# A nanobody against an anti-sigma factor antagonist

The target was an anti-sigma factor antagonist from an unclassified Prevotella.

Target sequence: MDFEVYQIGEQLDSFNSQEVQDGIKAIMDKGSNVVIDMTACDYISSTGLRVLLYSKKVTAAKGLNLYLVGVRDKVKDVMEVTGFNTFFESFSTMEECMEKVKE

Starting nanobody, numbered sequentially along the chain: QVQLVESGGGSVQAGGSLRLSCAASGVTLSTYFMGWFRQAPGKQREFVAAILPVNGYTYYADSVKGRFTITRDNAKNTMYLQMDSLKPEDTAVYYCNAERIINEYGVDVYWGQGTQVTVSS

All structures and outcomes here were computed predictions, not laboratory measurements.

## 1. Binder positions 33, 104 and 106

Taken together, F33→E, E104→W and G106→S appeared to favor predicted binding over the starting design. In CDR1, F33 had rested against target S46, L49, V78 and T82; glutamate instead hydrogen-bonded to Y43 and S46. In CDR3, W104 gave up a salt bridge to target K57 but spread its ring across L53, Y54 and K57, keeping the backbone hydrogen bond to R50. Position 106 only grazed target R50, before and after. No single change could be credited, and all three entered the reference, the best design so far.

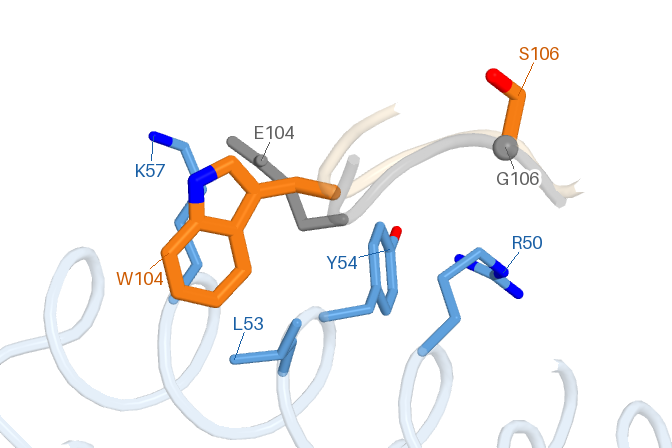
E104→W and G106→S beside target R50, L53, Y54 and K57, with old side chains gray, new ones orange and target residues blue. Here and below, any dashes link polar atoms that lie close in one sampled model; the description keeps to bonds found in a majority of the models.

## 2. Binder positions 99 and 109

The CDR3 changes E99→Q and V109→L were predicted to make the binder more potent than the reference. Glutamine kept the hydrogen bonds to target S45 and T47, though not the one to the S46 backbone. A neutral amide may cost less to bury there than a carboxylate. L109 lay loosely near target T47, as valine had, and also brushed S14. Both changes were carried forward.

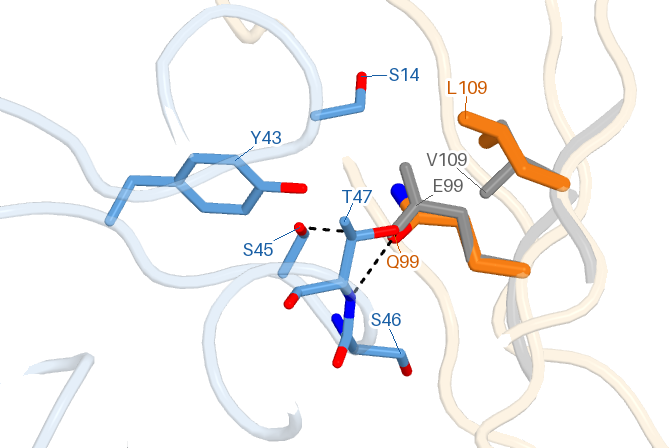
E99→Q and V109→L beside target S14, Y43, S45, S46 and T47.

## 3. Binder positions 52, 101 and 109

For L52→G, I101→Q and L109→M, the predicted call was sharply reduced binding. No reliable binding arrangement emerged. L52 in CDR2 and L109 had touched the target only lightly, whereas I101 in CDR3 had nestled among target S46, L49, R50 and F84. Placing a polar amide in that largely hydrophobic site was a plausible cause, though not an isolated one.

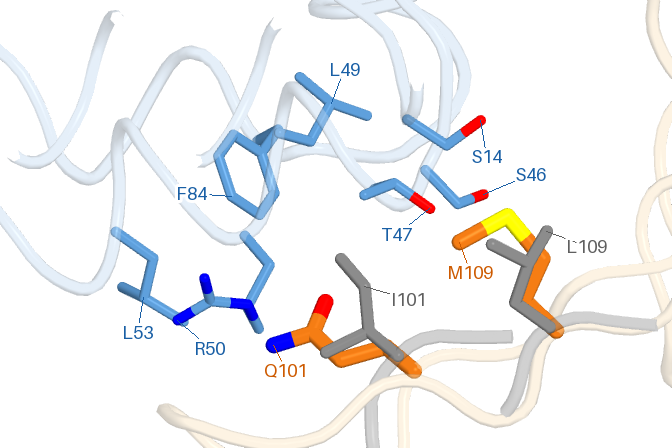
I101→Q and L109→M, laid onto the reference pose, beside target S14, S46, T47, L49, R50, L53 and F84.

## 4. Binder positions 101, 104 and 107

The computed consequence of I101→S, W104→E and V107→S was greatly weakened binding. The complex could not be placed with confidence. These CDR3 residues had covered one target helix: I101 at L49 and R50, W104 from L53 to K57, and V107 at T47 and R50. Making them all polar probably removed too much hydrophobic surface.

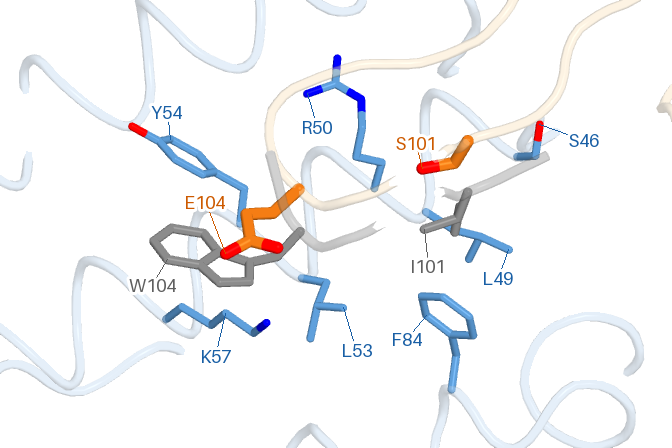
W104→E and I101→S beside target S46, L49, R50, L53, Y54, K57 and F84.

## 5. Binder position 107

Taken on its own, V107→N appeared to strongly disfavor modelled binding. Asparagine kept valine's contacts with target T47 and R50 and added hydrogen bonds to both, so the contacts alone did not explain the decline. A polar group must shed water to enter an interface, and the new bonds may not have repaid that cost.

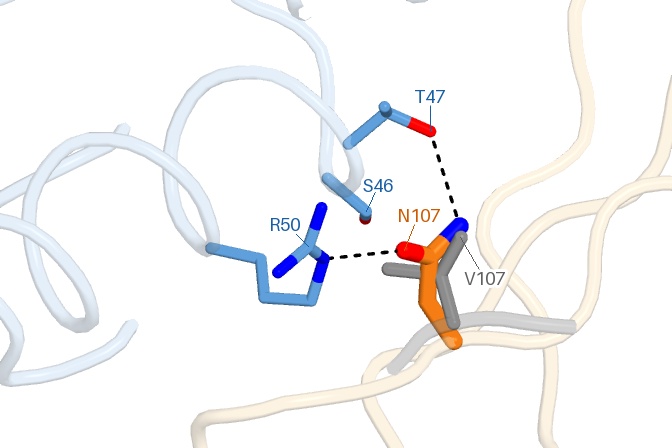
V107→N beside target S46, T47 and R50.

## 6. Binder positions 57 and 101

Y57→R with I101→L was expected to leave the binder far less potent than the reference. In CDR2, arginine turned tyrosine's hydrogen bond to target D77 into a salt bridge and still touched V81. Leucine, which branches farther from the backbone than isoleucine, kept target R50 and F84 but lost S46 and L49. Binder F37, V54 and Y59 also lost contacts, suggesting a wider disturbance that the salt bridge could not offset.

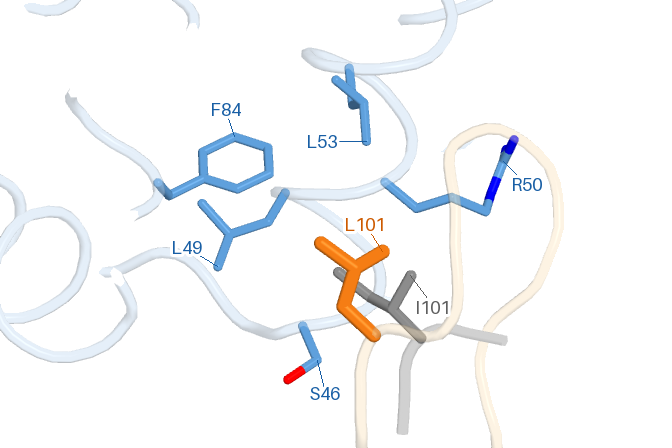
I101→L beside target S46, L49, R50, L53 and F84.

## 7. Binder position 57

For Y57→L, the prediction was reduced binding. Tyrosine had hydrogen-bonded to target D77 and leaned on V81. Leucine lay against D77 and V78 but had no donor to offer the carboxylate, and binder Y59 lost its bond to the target's I44 backbone. Tyrosine's combination of ring and hydroxyl seemed better suited to this partly charged helix.

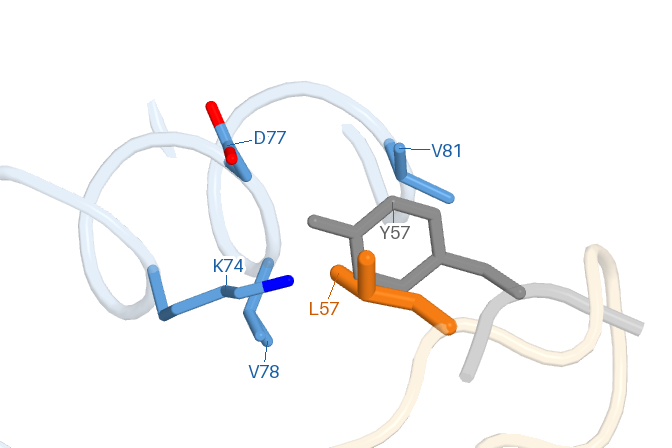
Y57→L beside target K74, D77, V78 and V81.

## 8. Binder position 107

The modelled consequence of V107→L was much weaker binding. No dependable pose was found. Leucine is hydrophobic too, so polarity could not be the problem here. Together with the asparagine result, this suggested that the space against target T47 and R50 suited valine's compact, beta-branched shape.

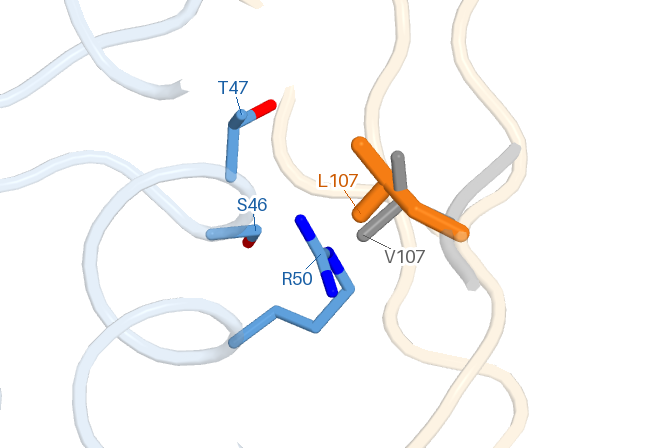
V107→L beside target S46, T47 and R50.

## 9. Binder positions 101, 104 and 105

As a group, I101→L, W104→E and Y105→R appeared to disfavor computed binding. L101 again missed target S46 and L49. E104 kept tryptophan's partners and restored the salt bridge to target K57, while R105 only skimmed R50 and Y54. The recurring gap at position 101 was a reasonable suspect, although the other changes may have contributed.

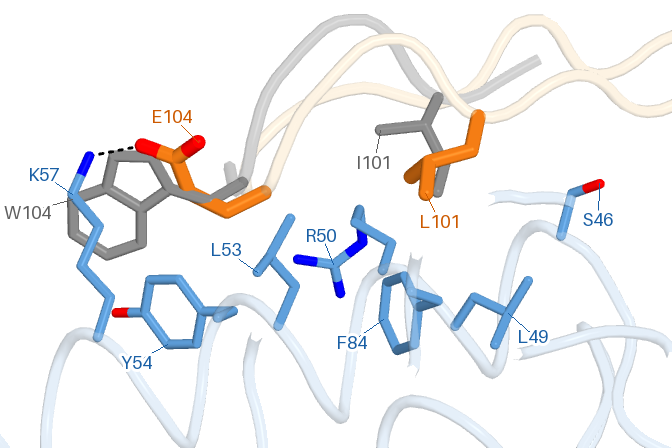
W104→E and I101→L beside target S46, L49, R50, L53, Y54, K57 and F84.

## 10. Binder positions 99 and 107

Q99→L with V107→Y was predicted to render the binder far less potent. The variant had no trustworthy docked structure. Leucine's side chain could not replace glutamine's hydrogen bonds to target S45 and T47, and tyrosine brought a large ring to a position where even leucine had fared poorly. Either change might have sufficed.

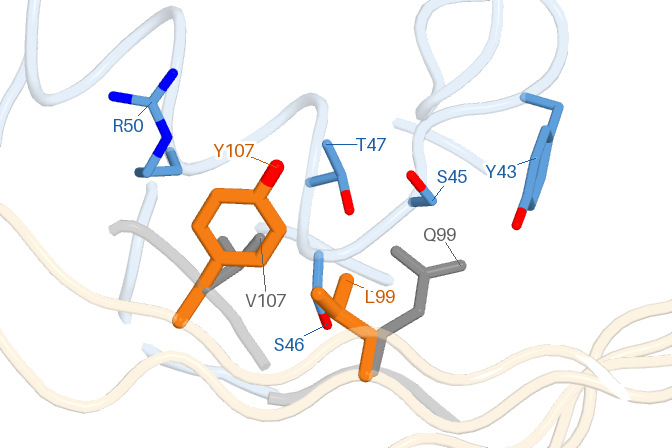
Q99→L and V107→Y, laid onto the reference pose, beside target Y43, S45, S46, T47 and R50.

## 11. Binder position 109

The predicted call for L109→F was reduced binding. The ring made fuller contact with target loop residue S14 than leucine had, but binder V107 lost T47 and binder Y57 lost V81. Extra bulk at this edge may have shifted the binder away from more useful contacts.

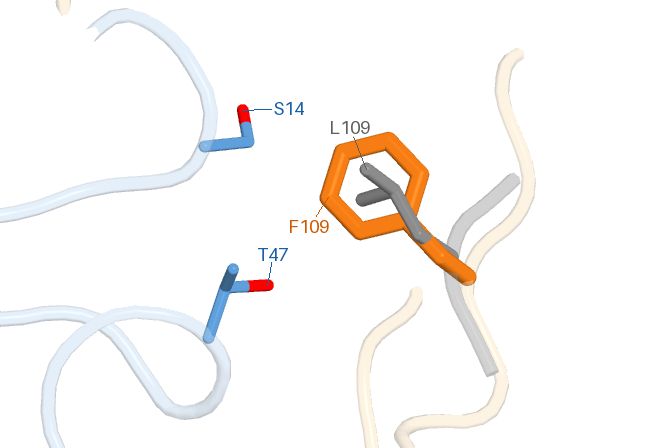
L109→F beside target S14 and T47.

## 12. Binder position 33

The expected consequence of E33→D was greatly weakened binding. Aspartate, one methylene shorter, still hydrogen-bonded to target S46 but lost the bond to Y43 and the contact with S45. Contacts elsewhere rearranged, with binder A50 meeting Y43 and binder F37 leaving it. Since the charge was unchanged, glutamate's reach was probably what mattered.

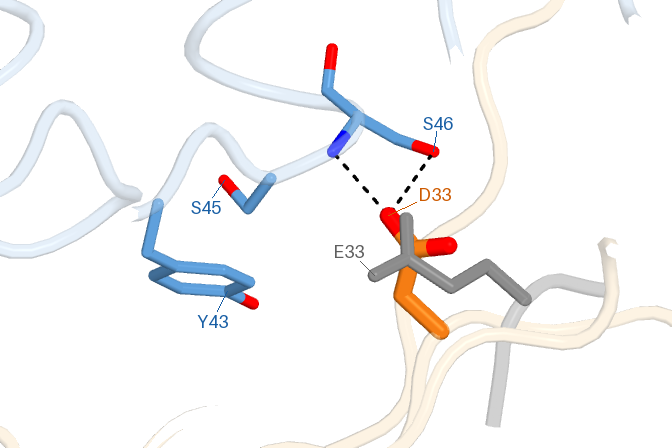
E33→D beside target Y43, S45 and S46.

## 13. Binder positions 54 and 59

Taken together, the CDR2 changes V54→F and Y59→F appeared binding-neutral in the prediction. F54 found no lasting partner, whereas valine had touched target V81. F59 kept target K74 and V78 but lost Y43 and the hydrogen bond to the I44 backbone. Those contacts seemed dispensable, unless opposing effects cancelled. The reference stayed unchanged.

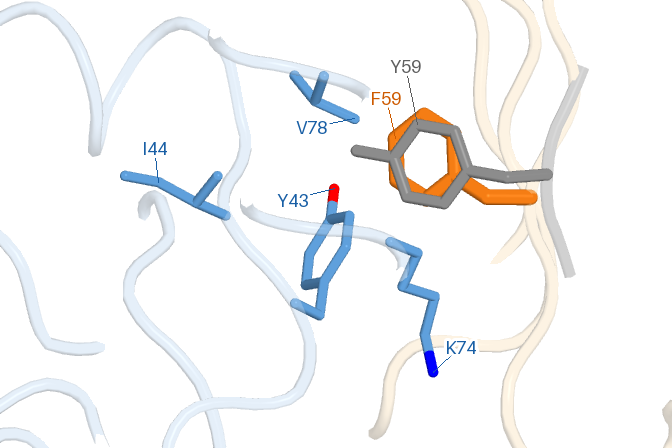
Y59→F beside target Y43, I44, K74 and V78.

## 14. Binder position 59

Y59→L was predicted to make the binder more potent than the reference. Leucine gave up the hydrogen bond to the target's I44 backbone but, unlike phenylalanine, stayed against Y43 as well as K74 and V78. A smaller aliphatic side chain may have fitted better between that loop and helix. The change joined the reference.

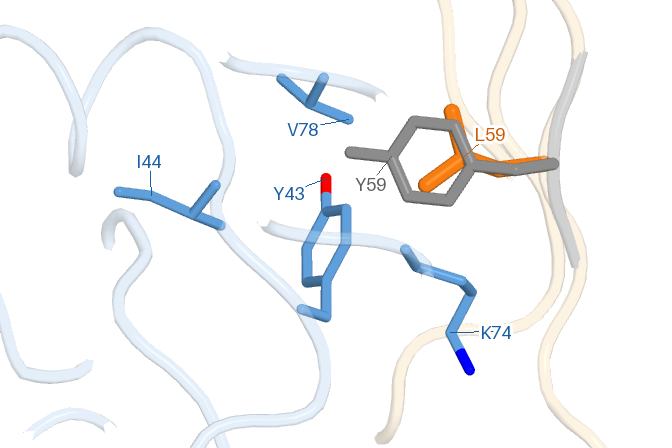
Y59→L beside target Y43, I44, K74 and V78.

## 15. Binder positions 59 and 109

For L59→F with L109→F, the computed call was sharply reduced binding. F59 touched target Y43 and V78 but lost K74. F109 met target S14, as leucine by now did, and binder V107 again lost T47. Both substitutions went against earlier predicted preferences for leucine, so their costs may have added up.

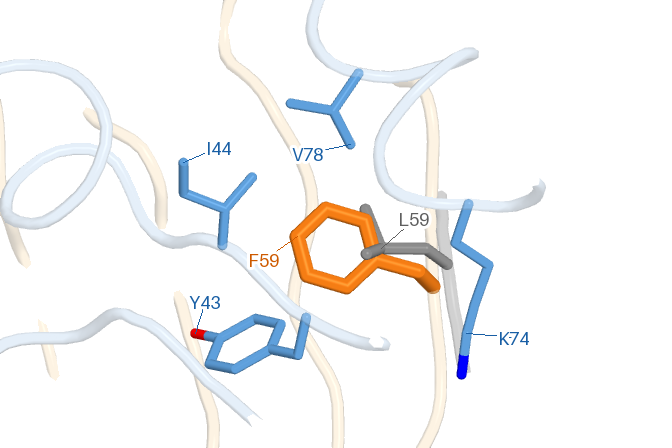
L59→F beside target Y43, I44, K74 and V78.

## 16. Binder positions 52, 57 and 106

The predicted consequence of L52→H, Y57→I and S106→E was weakened binding. H52 retained target V78, and E106 remained marginal to R50. I57 lay against target D77, V78 and V81 but, like leucine, could not hydrogen-bond to D77. Binder framework residue D62 also lost its salt bridge to target K74 and approached the like-charged D42. These polar losses offered a likely explanation.

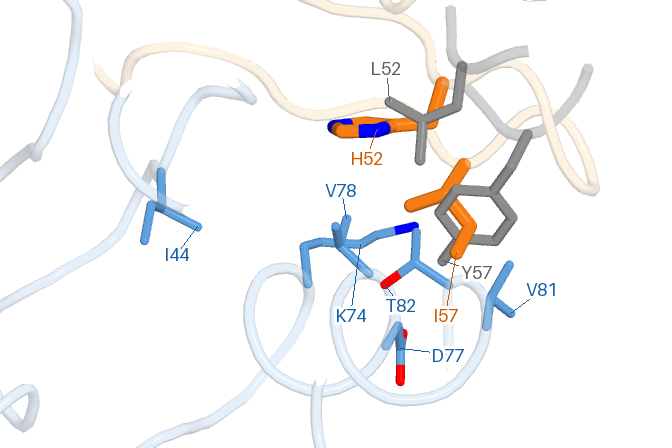
Y57→I and L52→H beside target I44, K74, D77, V78, V81 and T82.

## 17. Binder positions 52, 100 and 101

In combination, L52→V, R100→I and I101→P appeared to strongly disfavor modelled binding. No credible pose remained. L52 had rested on target V78, and R100 had only brushed S46. Proline would both reduce the side chain filling the target's L49 and F84 site and constrain the CDR3 backbone, making it the leading suspect.

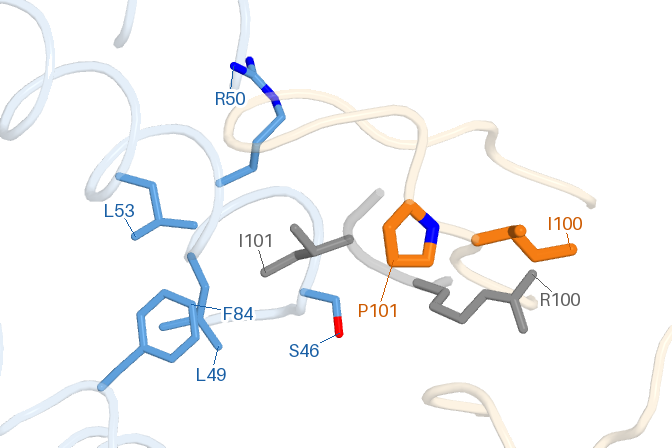
I101→P and R100→I, laid onto the reference pose, beside target S46, L49, R50, L53 and F84.

## 18. Binder positions 101 and 103

I101→Y with N103→H was expected to leave the binder less potent than the reference. Tyrosine kept target R50 and F84 and reached L53, but lost S46 and L49, as leucine had. Position 103 stayed at the fringe of target R50. The ring may have been too large to settle where isoleucine did.

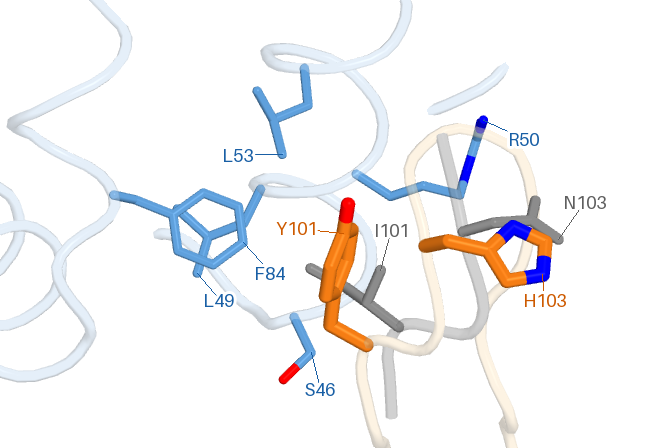
I101→Y and N103→H beside target S46, L49, R50, L53 and F84.

## What the predictions favored

The best design came from step 14 and carried F33→E, Y59→L, E99→Q, E104→W, G106→S and V109→L. Its interface was confidently modelled, and its predicted binding was far better than that of the start.

Final sequence: QVQLVESGGGSVQAGGSLRLSCAASGVTLSTYEMGWFRQAPGKQREFVAAILPVNGYTLYADSVKGRFTITRDNAKNTMYLQMDSLKPEDTAVYYCNAQRIINWYSVDLYWGQGTQVTVSS

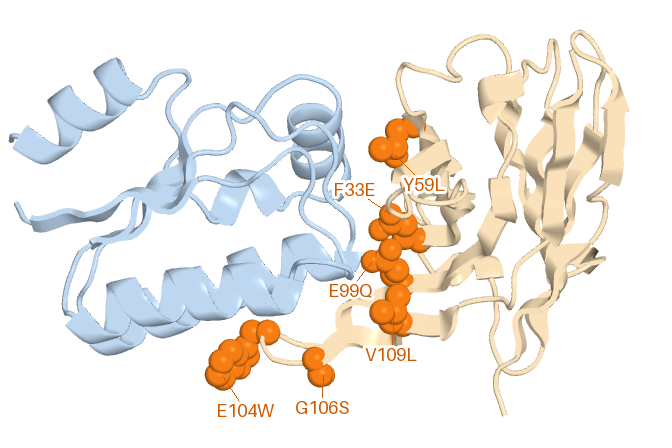
The final complex, with the target pale blue, the binder pale orange and side chains differing from the start as orange spheres.

The predictions favored precise polar partners around target Y43 to T47: a full-length glutamate at binder position 33 and a hydrogen-bonding side chain such as glutamine at 99. Along the helix from there, they favored well-fitted hydrophobic residues, with isoleucine at 101 against target L49, R50 and F84, and valine at 107 against T47 and R50. Tryptophan at 104 covered target L53, Y54 and K57, though its contribution was never isolated.

On the target's K74 to V81 helix, the preferred partners were tyrosine at binder position 57, bonding to D77, and leucine at 59. The binder's framework supplied the D62 salt bridge to K74, while its F37, R45, F47 and W111 between them covered target F15 and Y43; none of these was varied.

The predictions argued against shortening binder E33, substituting V107, or putting phenylalanine at 109 or a purely aliphatic residue at 57. Every variant that replaced I101 also fared worse, although each carried other changes. Overall, they favored side chains of the right length and shape over simply adding hydrogen bonds, salt bridges or bulk.